Exploring a minibinder for a putative haloacid reductase-like hydrolase

The surface this binder covers is mostly one helix and the loop that follows it, where valines, an isoleucine and aromatic residues lie among charged and polar side chains. It belongs to a putative haloacid reductase-like hydrolase, and the binder meets it with a 69-residue pair of helices. All structures and outcomes here come from prediction, not from measured binding.

Target sequence: MTQVDEAESQKKFEKTIFAIDFDGTIVENDFPYIGKPNEGAIEVLQELKKVGIKLILLTMRSEDKLHEAVVYCNKNNVDFWGINENPEQEKWSNSPKVYASIYVDDAGIGIPLKMGSNGKPCVDWVKLREILVQWEVLPPKEEGDGTKTFDIK

Starting binder, the first working design: SKEKEEKINRKFIRRMKMLVRILETFIRLSKKEGDSEEQFEKDYKRLSKYLLKLAPQALKARIEALANQ

What happens with Ile22 to Ser and Arg28 to Lys, both in the binder's first helix? Ile22 rests against the target's His67 and Val70, while Arg28 forms a salt bridge with target Glu68. The variant is predicted to bind far worse. Ser22 only grazes the surface, and Lys28 finds no lasting partner. Lost packing and lost charge pairing may both contribute.

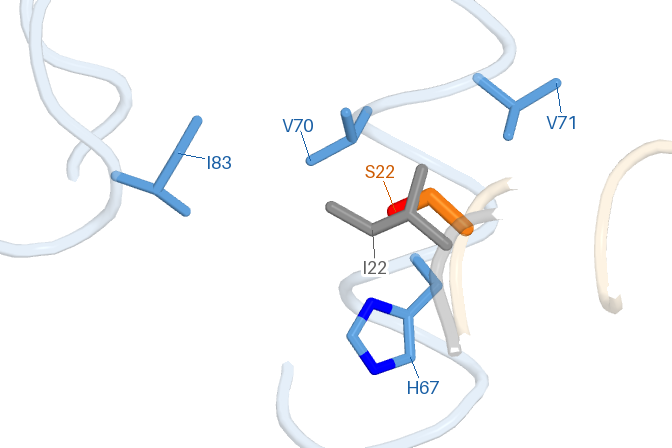
Ile22 to Ser near target His67 and Val70, with the old side chain gray, the new one orange and target residues blue. Each close-up shows one of several predicted models, with close polar atoms joined by dashes; the text counts only contacts that most of the models share.

How about Leu29 to Val with Tyr50 to Asn? Leu29 touches target Glu68. Tyr50, in the second helix, lies against the target's Asp79 and Phe80 and hydrogen bonds to the latter's backbone. The predicted effect is negative. Val29 meets target Lys75 instead, and Asn50 keeps only target Asp79. Losing hold of the loop is a plausible cause, though either edit could be responsible.

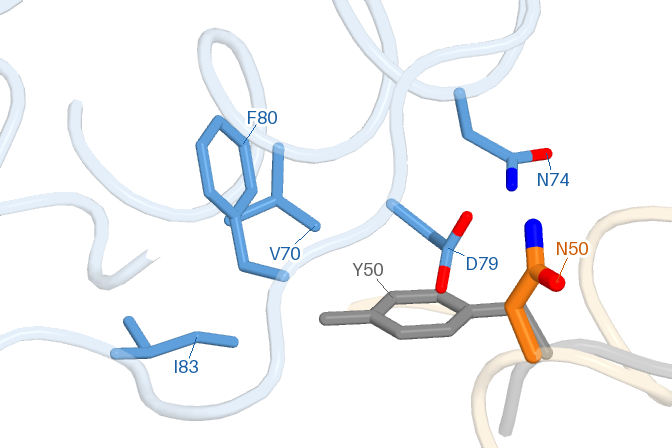
Tyr50 to Asn beside target Asp79 and Phe80.

What if Ile22 to Leu accompanies Tyr50 to Lys, changing the residues that cover target Val70 and Phe80? This is computed to be highly unfavorable. No reliable bound arrangement emerges, so there are no new contacts to interpret.

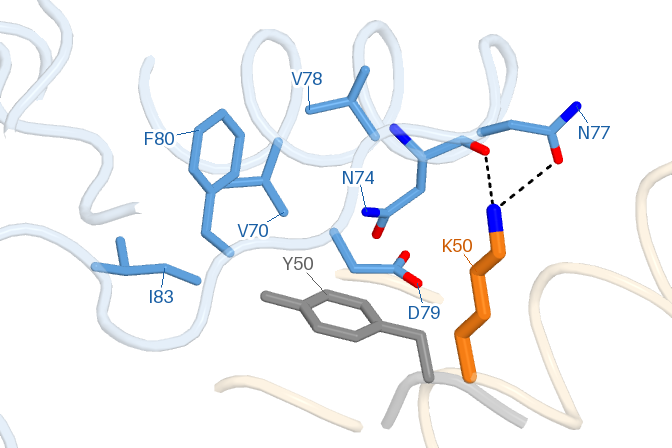
Tyr50 to Lys with target Asn74, Asp79 and Phe80.

Does Leu54 to Ile matter, given that this second-helix leucine brushes the target's Phe80, Trp81 and Ile83? The edit is predicted to be tolerated, with no real gain, and is not kept. Ile54 still skims target Phe80 and Ile83, so one light hydrophobic contact probably substitutes for another.

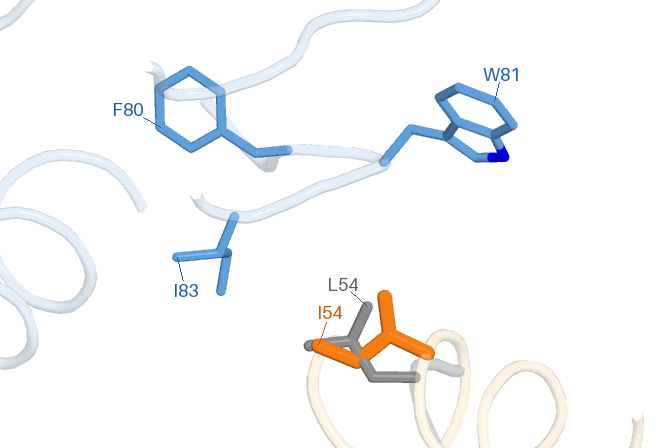
Leu54 to Ile near target Phe80, Trp81 and Ile83.

What follows from Ile22 to Gly with Asp35 to Asn? Ile22 sits on the target helix, and Asp35, in the binder's connecting loop, pairs with target Lys75. By the model, the variant is much less likely to bind, and its placement is uncertain. Glycine offers no side chain for packing and tends to loosen helices, while asparagine lacks the charge, so both are suspects.

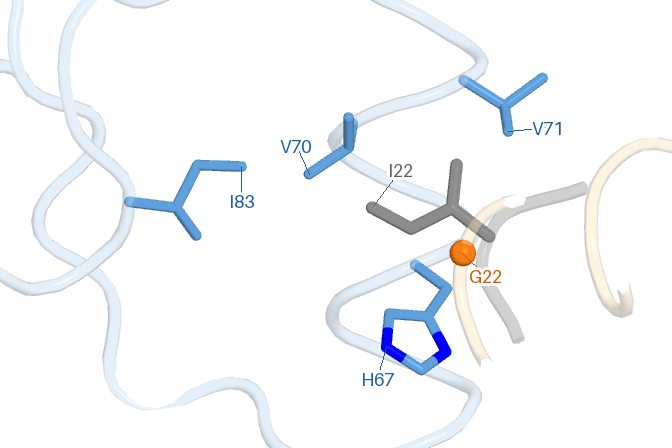
Ile22 to Gly facing target His67, Val70 and Val71.

How does the binder respond to Arg15 to Met and Asp43 to Ala? Arg15, in the first helix, makes a salt bridge with target Glu85, and Asp43, in the second, touches target Lys75. The pair is predicted to be severely damaging. The model yields no trustworthy complex, so blaming the loss of complementary charges is only an inference.

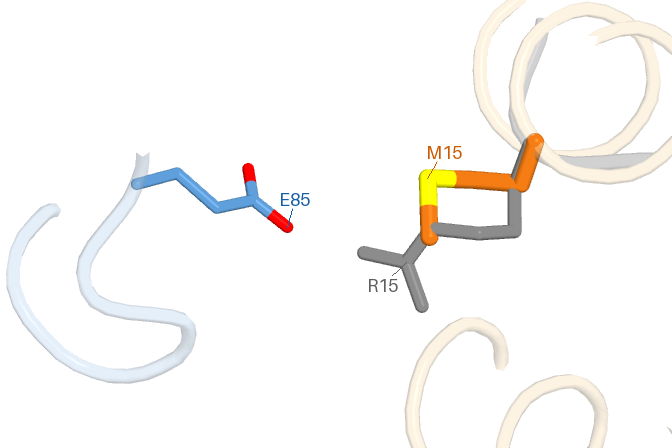
Arg15 to Met near target Glu85, with the variant laid onto the working design's pose.

What about Ile22 to Val with Leu47 to Thr? Ile22 contacts the target's His67 and Val70, while Leu47, in the second helix, leans on target Asn74 and hydrogen bonds to it through its own backbone. Predicted binding is far worse, again without a dependable placement. Both replacements are smaller and branch near the backbone, which may weaken both packing and helices.

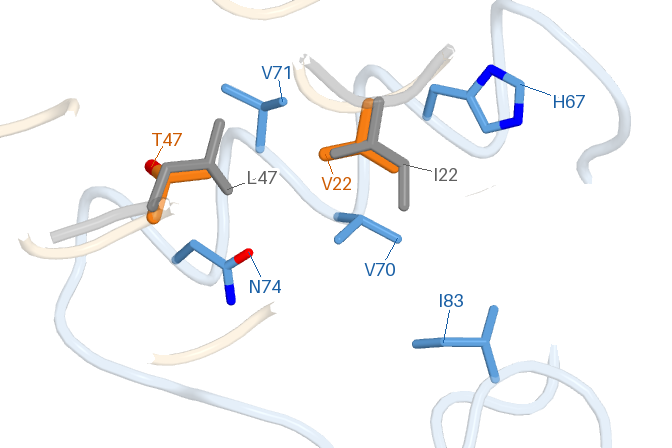
Ile22 to Val and Leu47 to Thr opposite target His67, Val70 and Asn74.

What does Tyr50 to Ala do alone, removing the ring that lies on target Asp79 and Phe80? It is computed to be unfavorable. Ala50 still touches target Asp79 but loses both the packing and the hydrogen bond with target Phe80. New contacts along the binder's first helix apparently cannot compensate.

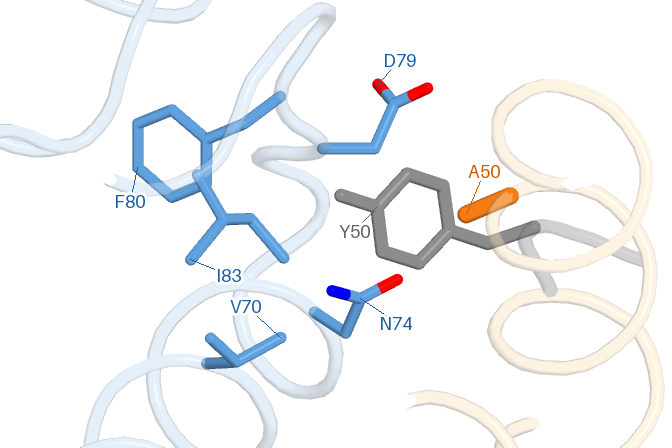
Tyr50 to Ala beside target Asp79 and Phe80.

What comes of Lys32 to Glu and Glu64 to Tyr, one in each helix, where neither original residue has a steady target partner? The predicted effect is positive, and this variant becomes the working design. Tyr64 settles against target Lys91, Glu32 remains unpartnered, and Asp35 loses its salt bridge to target Lys75. A ring lying along a lysine could help, as could the charge reversal at position 32, but neither edit can be credited alone.

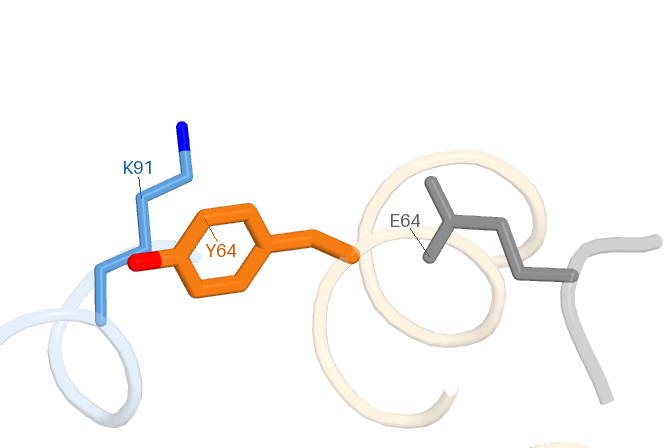
Glu64 to Tyr near target Lys91, with the old binder laid onto the new pose.

How does Tyr50 to Lys fare by itself, where the ring touches the target's acidic Asp79 and its Phe80? It is predicted to bind far worse than the new working design. Lys50 forms a salt bridge with target Asp79 and keeps the backbone hydrogen bond, but no longer packs against target Phe80 and comes close to target Lys49. Lost packing and repulsion between like charges probably outweigh the new pairing.

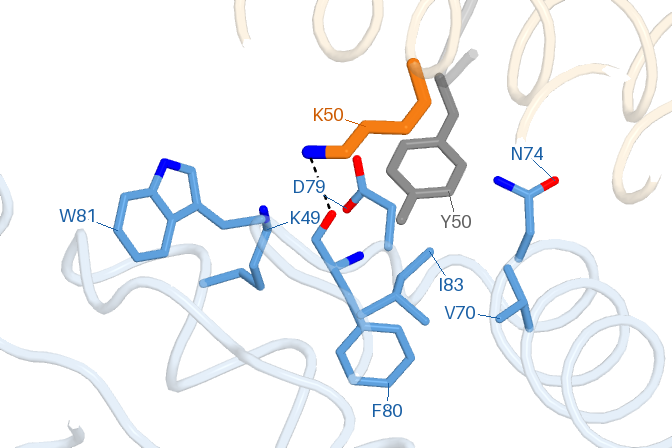
Tyr50 to Lys among target Lys49, Asp79 and Phe80.

What happens with Leu29 to Lys and Tyr64 to Glu? Here Leu29 touches target Glu68 and Val71, and Tyr64 touches target Lys91. The model makes this variant less likely to bind. Glu64 gains a salt bridge with target Lys91, while Lys29 retains target Glu68 but loses Val71. Reduced nonpolar contact at either site might explain the decline.

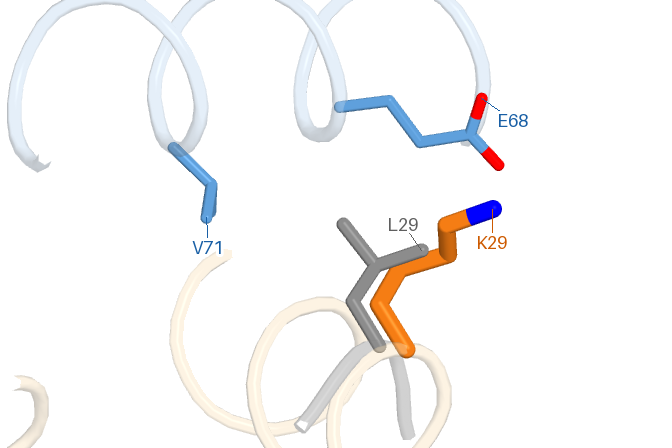
Leu29 to Lys near target Glu68 and Val71.

How about Met18 to Gln with Phe26 to Tyr, in the first helix? Met18 rests on target Ile83, and Phe26 on target Val71 and Lys75. The predicted effect is strongly negative. Gln18 makes only glancing contact, whereas Tyr26 keeps the same partners. That casts suspicion on losing methionine's hydrophobic packing, although the added hydroxyl could also carry a cost.

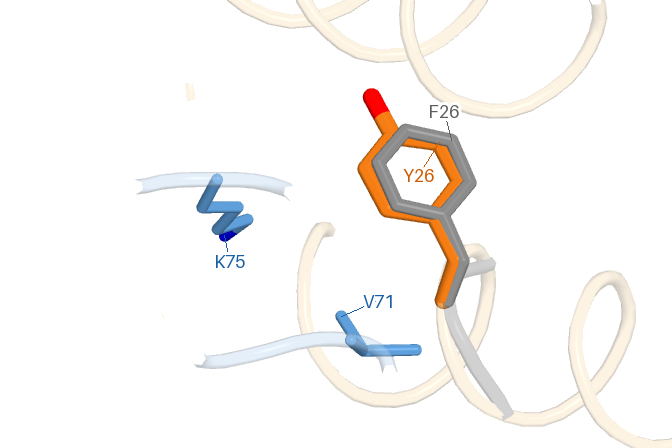
Phe26 to Tyr against target Val71 and Lys75.

What do larger rings do, with Tyr50 to Trp over target Asp79 and Phe80, and Tyr64 to Trp at target Lys91? The variant is predicted to bind worse. Trp50 keeps the tyrosine's contacts and adds target Val70 and Ile83, while Trp64 adds target Glu90. However, Leu47 loses its hydrogen bond to target Asn74, suggesting that extra bulk disturbs the neighboring fit.

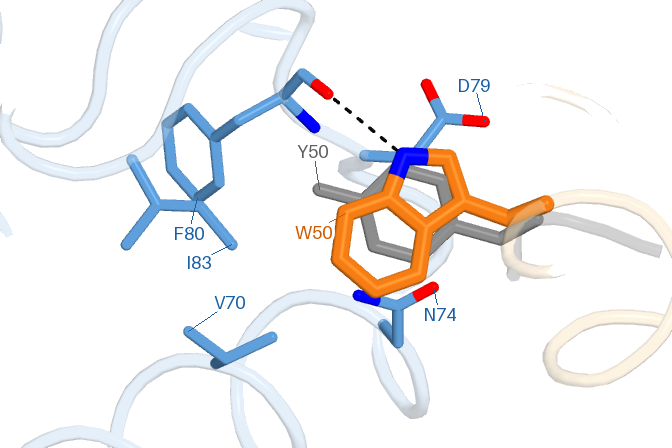
Tyr50 to Trp with target Val70, Asp79, Phe80 and Ile83.

And Tyr50 to Gln, which puts a flexible amide where the ring meets target Asp79 and Phe80? This is computed to be very unfavorable. Gln50 touches target Asp79 and hydrogen bonds to target Asn74, but lets go of target Phe80. A new polar contact seems a poor substitute for tyrosine's fit against the loop.

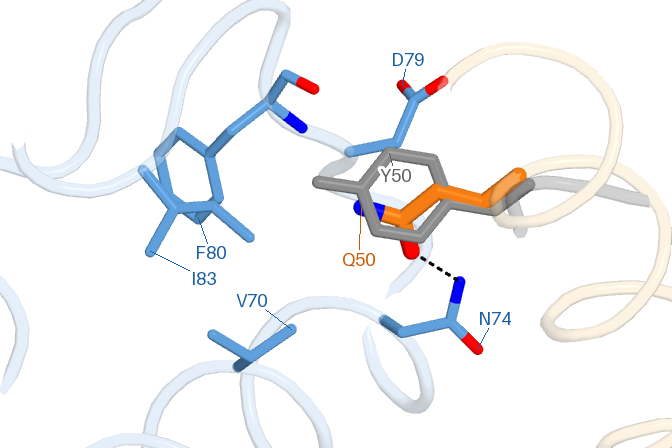
Tyr50 to Gln near target Asn74, Asp79 and Phe80.

Does the binder's Lys49 to Glu make a difference, at a second-helix position with no regular target contact? Predicted binding is essentially unchanged, and the working design keeps its lysine. Glu49 also has no stable partner, which probably explains the indifference.

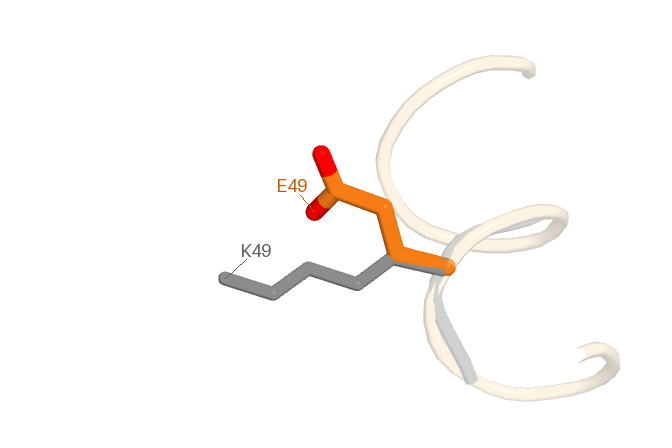
The binder's Lys49 to Glu, with no target residue close enough to draw.

What about Pro56 to Ile, at another second-helix position without a steady target partner? The edit is predicted to be advantageous and joins the working design. Ile56 makes no lasting target contact either, so contacts do not explain the gain. Proline lacks the backbone amide hydrogen that helices use for bonding, and replacing it may steady this helix.

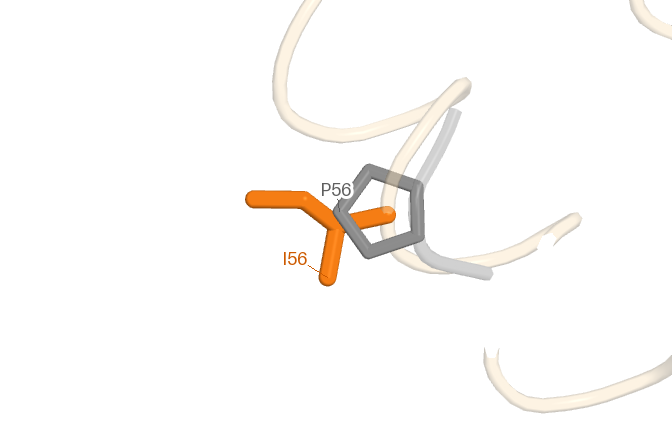
Pro56 to Ile, with no target residue close enough to draw.

What follows from Arg46 to Asn with Tyr64 to Glu? Arg46, in the second helix, packs against and hydrogen bonds with target Asn74 and Asn77, while Tyr64 lies on target Lys91. The computed effect is neutral, and neither edit is kept. Asn46 preserves both hydrogen bonds, which may be enough, and Glu64 scarcely reaches target Lys91.

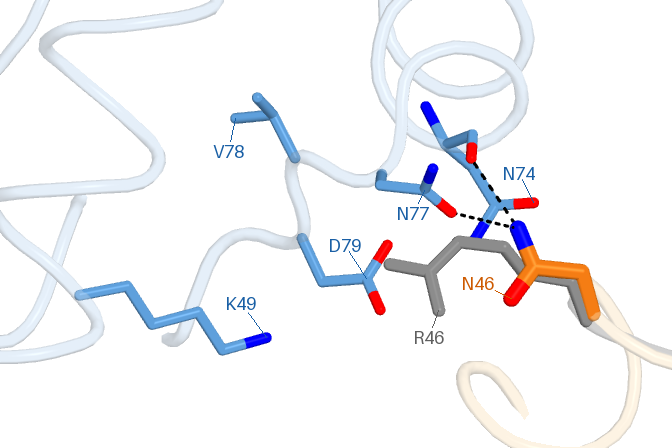
Arg46 to Asn in the paired variant, near target Asn74 and Asn77.

And how does Arg46 to Asn fare alone, at that same contact with target Asn74 and Asn77? It is predicted to be tolerated without improvement, so Arg46 stays. Again the hydrogen bonds survive. Similar outcomes with and without Tyr64 suggest that its ring is dispensable, at least in this setting.

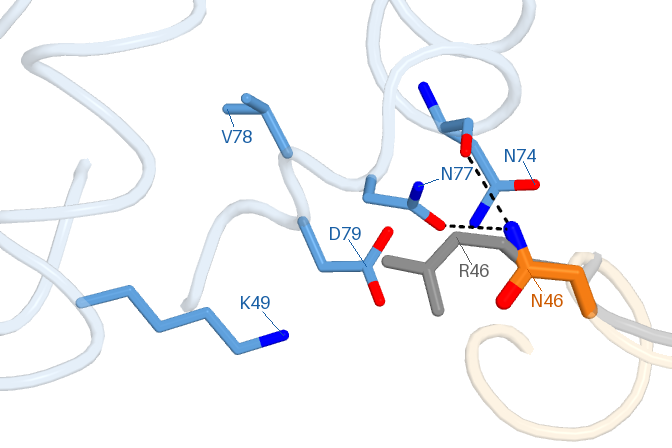
Arg46 to Asn alone, near target Asn74 and Asn77.

The best design overall carries Lys32 to Glu, Pro56 to Ile and Glu64 to Tyr. It is predicted to bind far better than the start, with a confidently modelled interface.

Final sequence: SKEKEEKINRKFIRRMKMLVRILETFIRLSKEEGDSEEQFEKDYKRLSKYLLKLAIQALKARIYALANQ

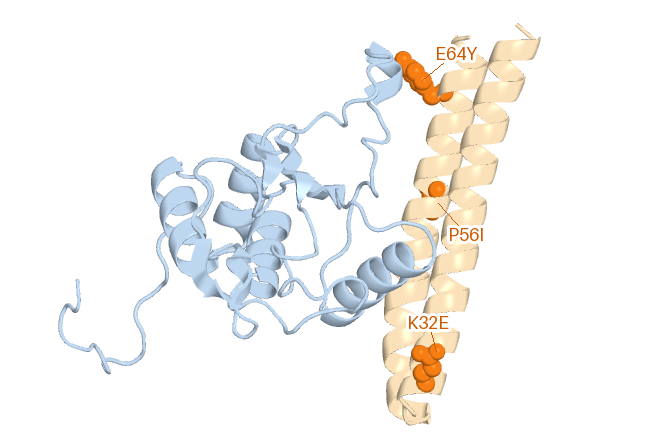
The final complex, with the target pale blue, the binder pale orange and side chains that differ from the start as orange spheres.

Against this target, the predictions favor a hydrophobic first-helix face, with Met18, Ile22 and Phe26 covering the target's Ile83, Val70 and Val71, and Leu29 alongside. Around it, the binder's Lys11, Arg15, Arg21 and Arg28 pair with target glutamates, and its Glu33 with target Lys75. These positions were edited only in pairs or not at all, so their individual importance is uncertain, though every variant replacing Ile22 is predicted to bind far worse.

On the second helix, the clearest predicted preference is Tyr50, whose ring and hydroxyl suit the target loop at Asp79 and Phe80. Leu47 sits against target Asn74, position 46 accepts either arginine or asparagine for hydrogen bonding, and Gln57 reaches target Trp81 and Pro87. The predictions favor isoleucine over proline at position 56, and they argue against shrinking the hydrophobic face, making it polar, stripping its surrounding salt bridges, or trading Tyr50 for a side chain merely because it offers new contacts.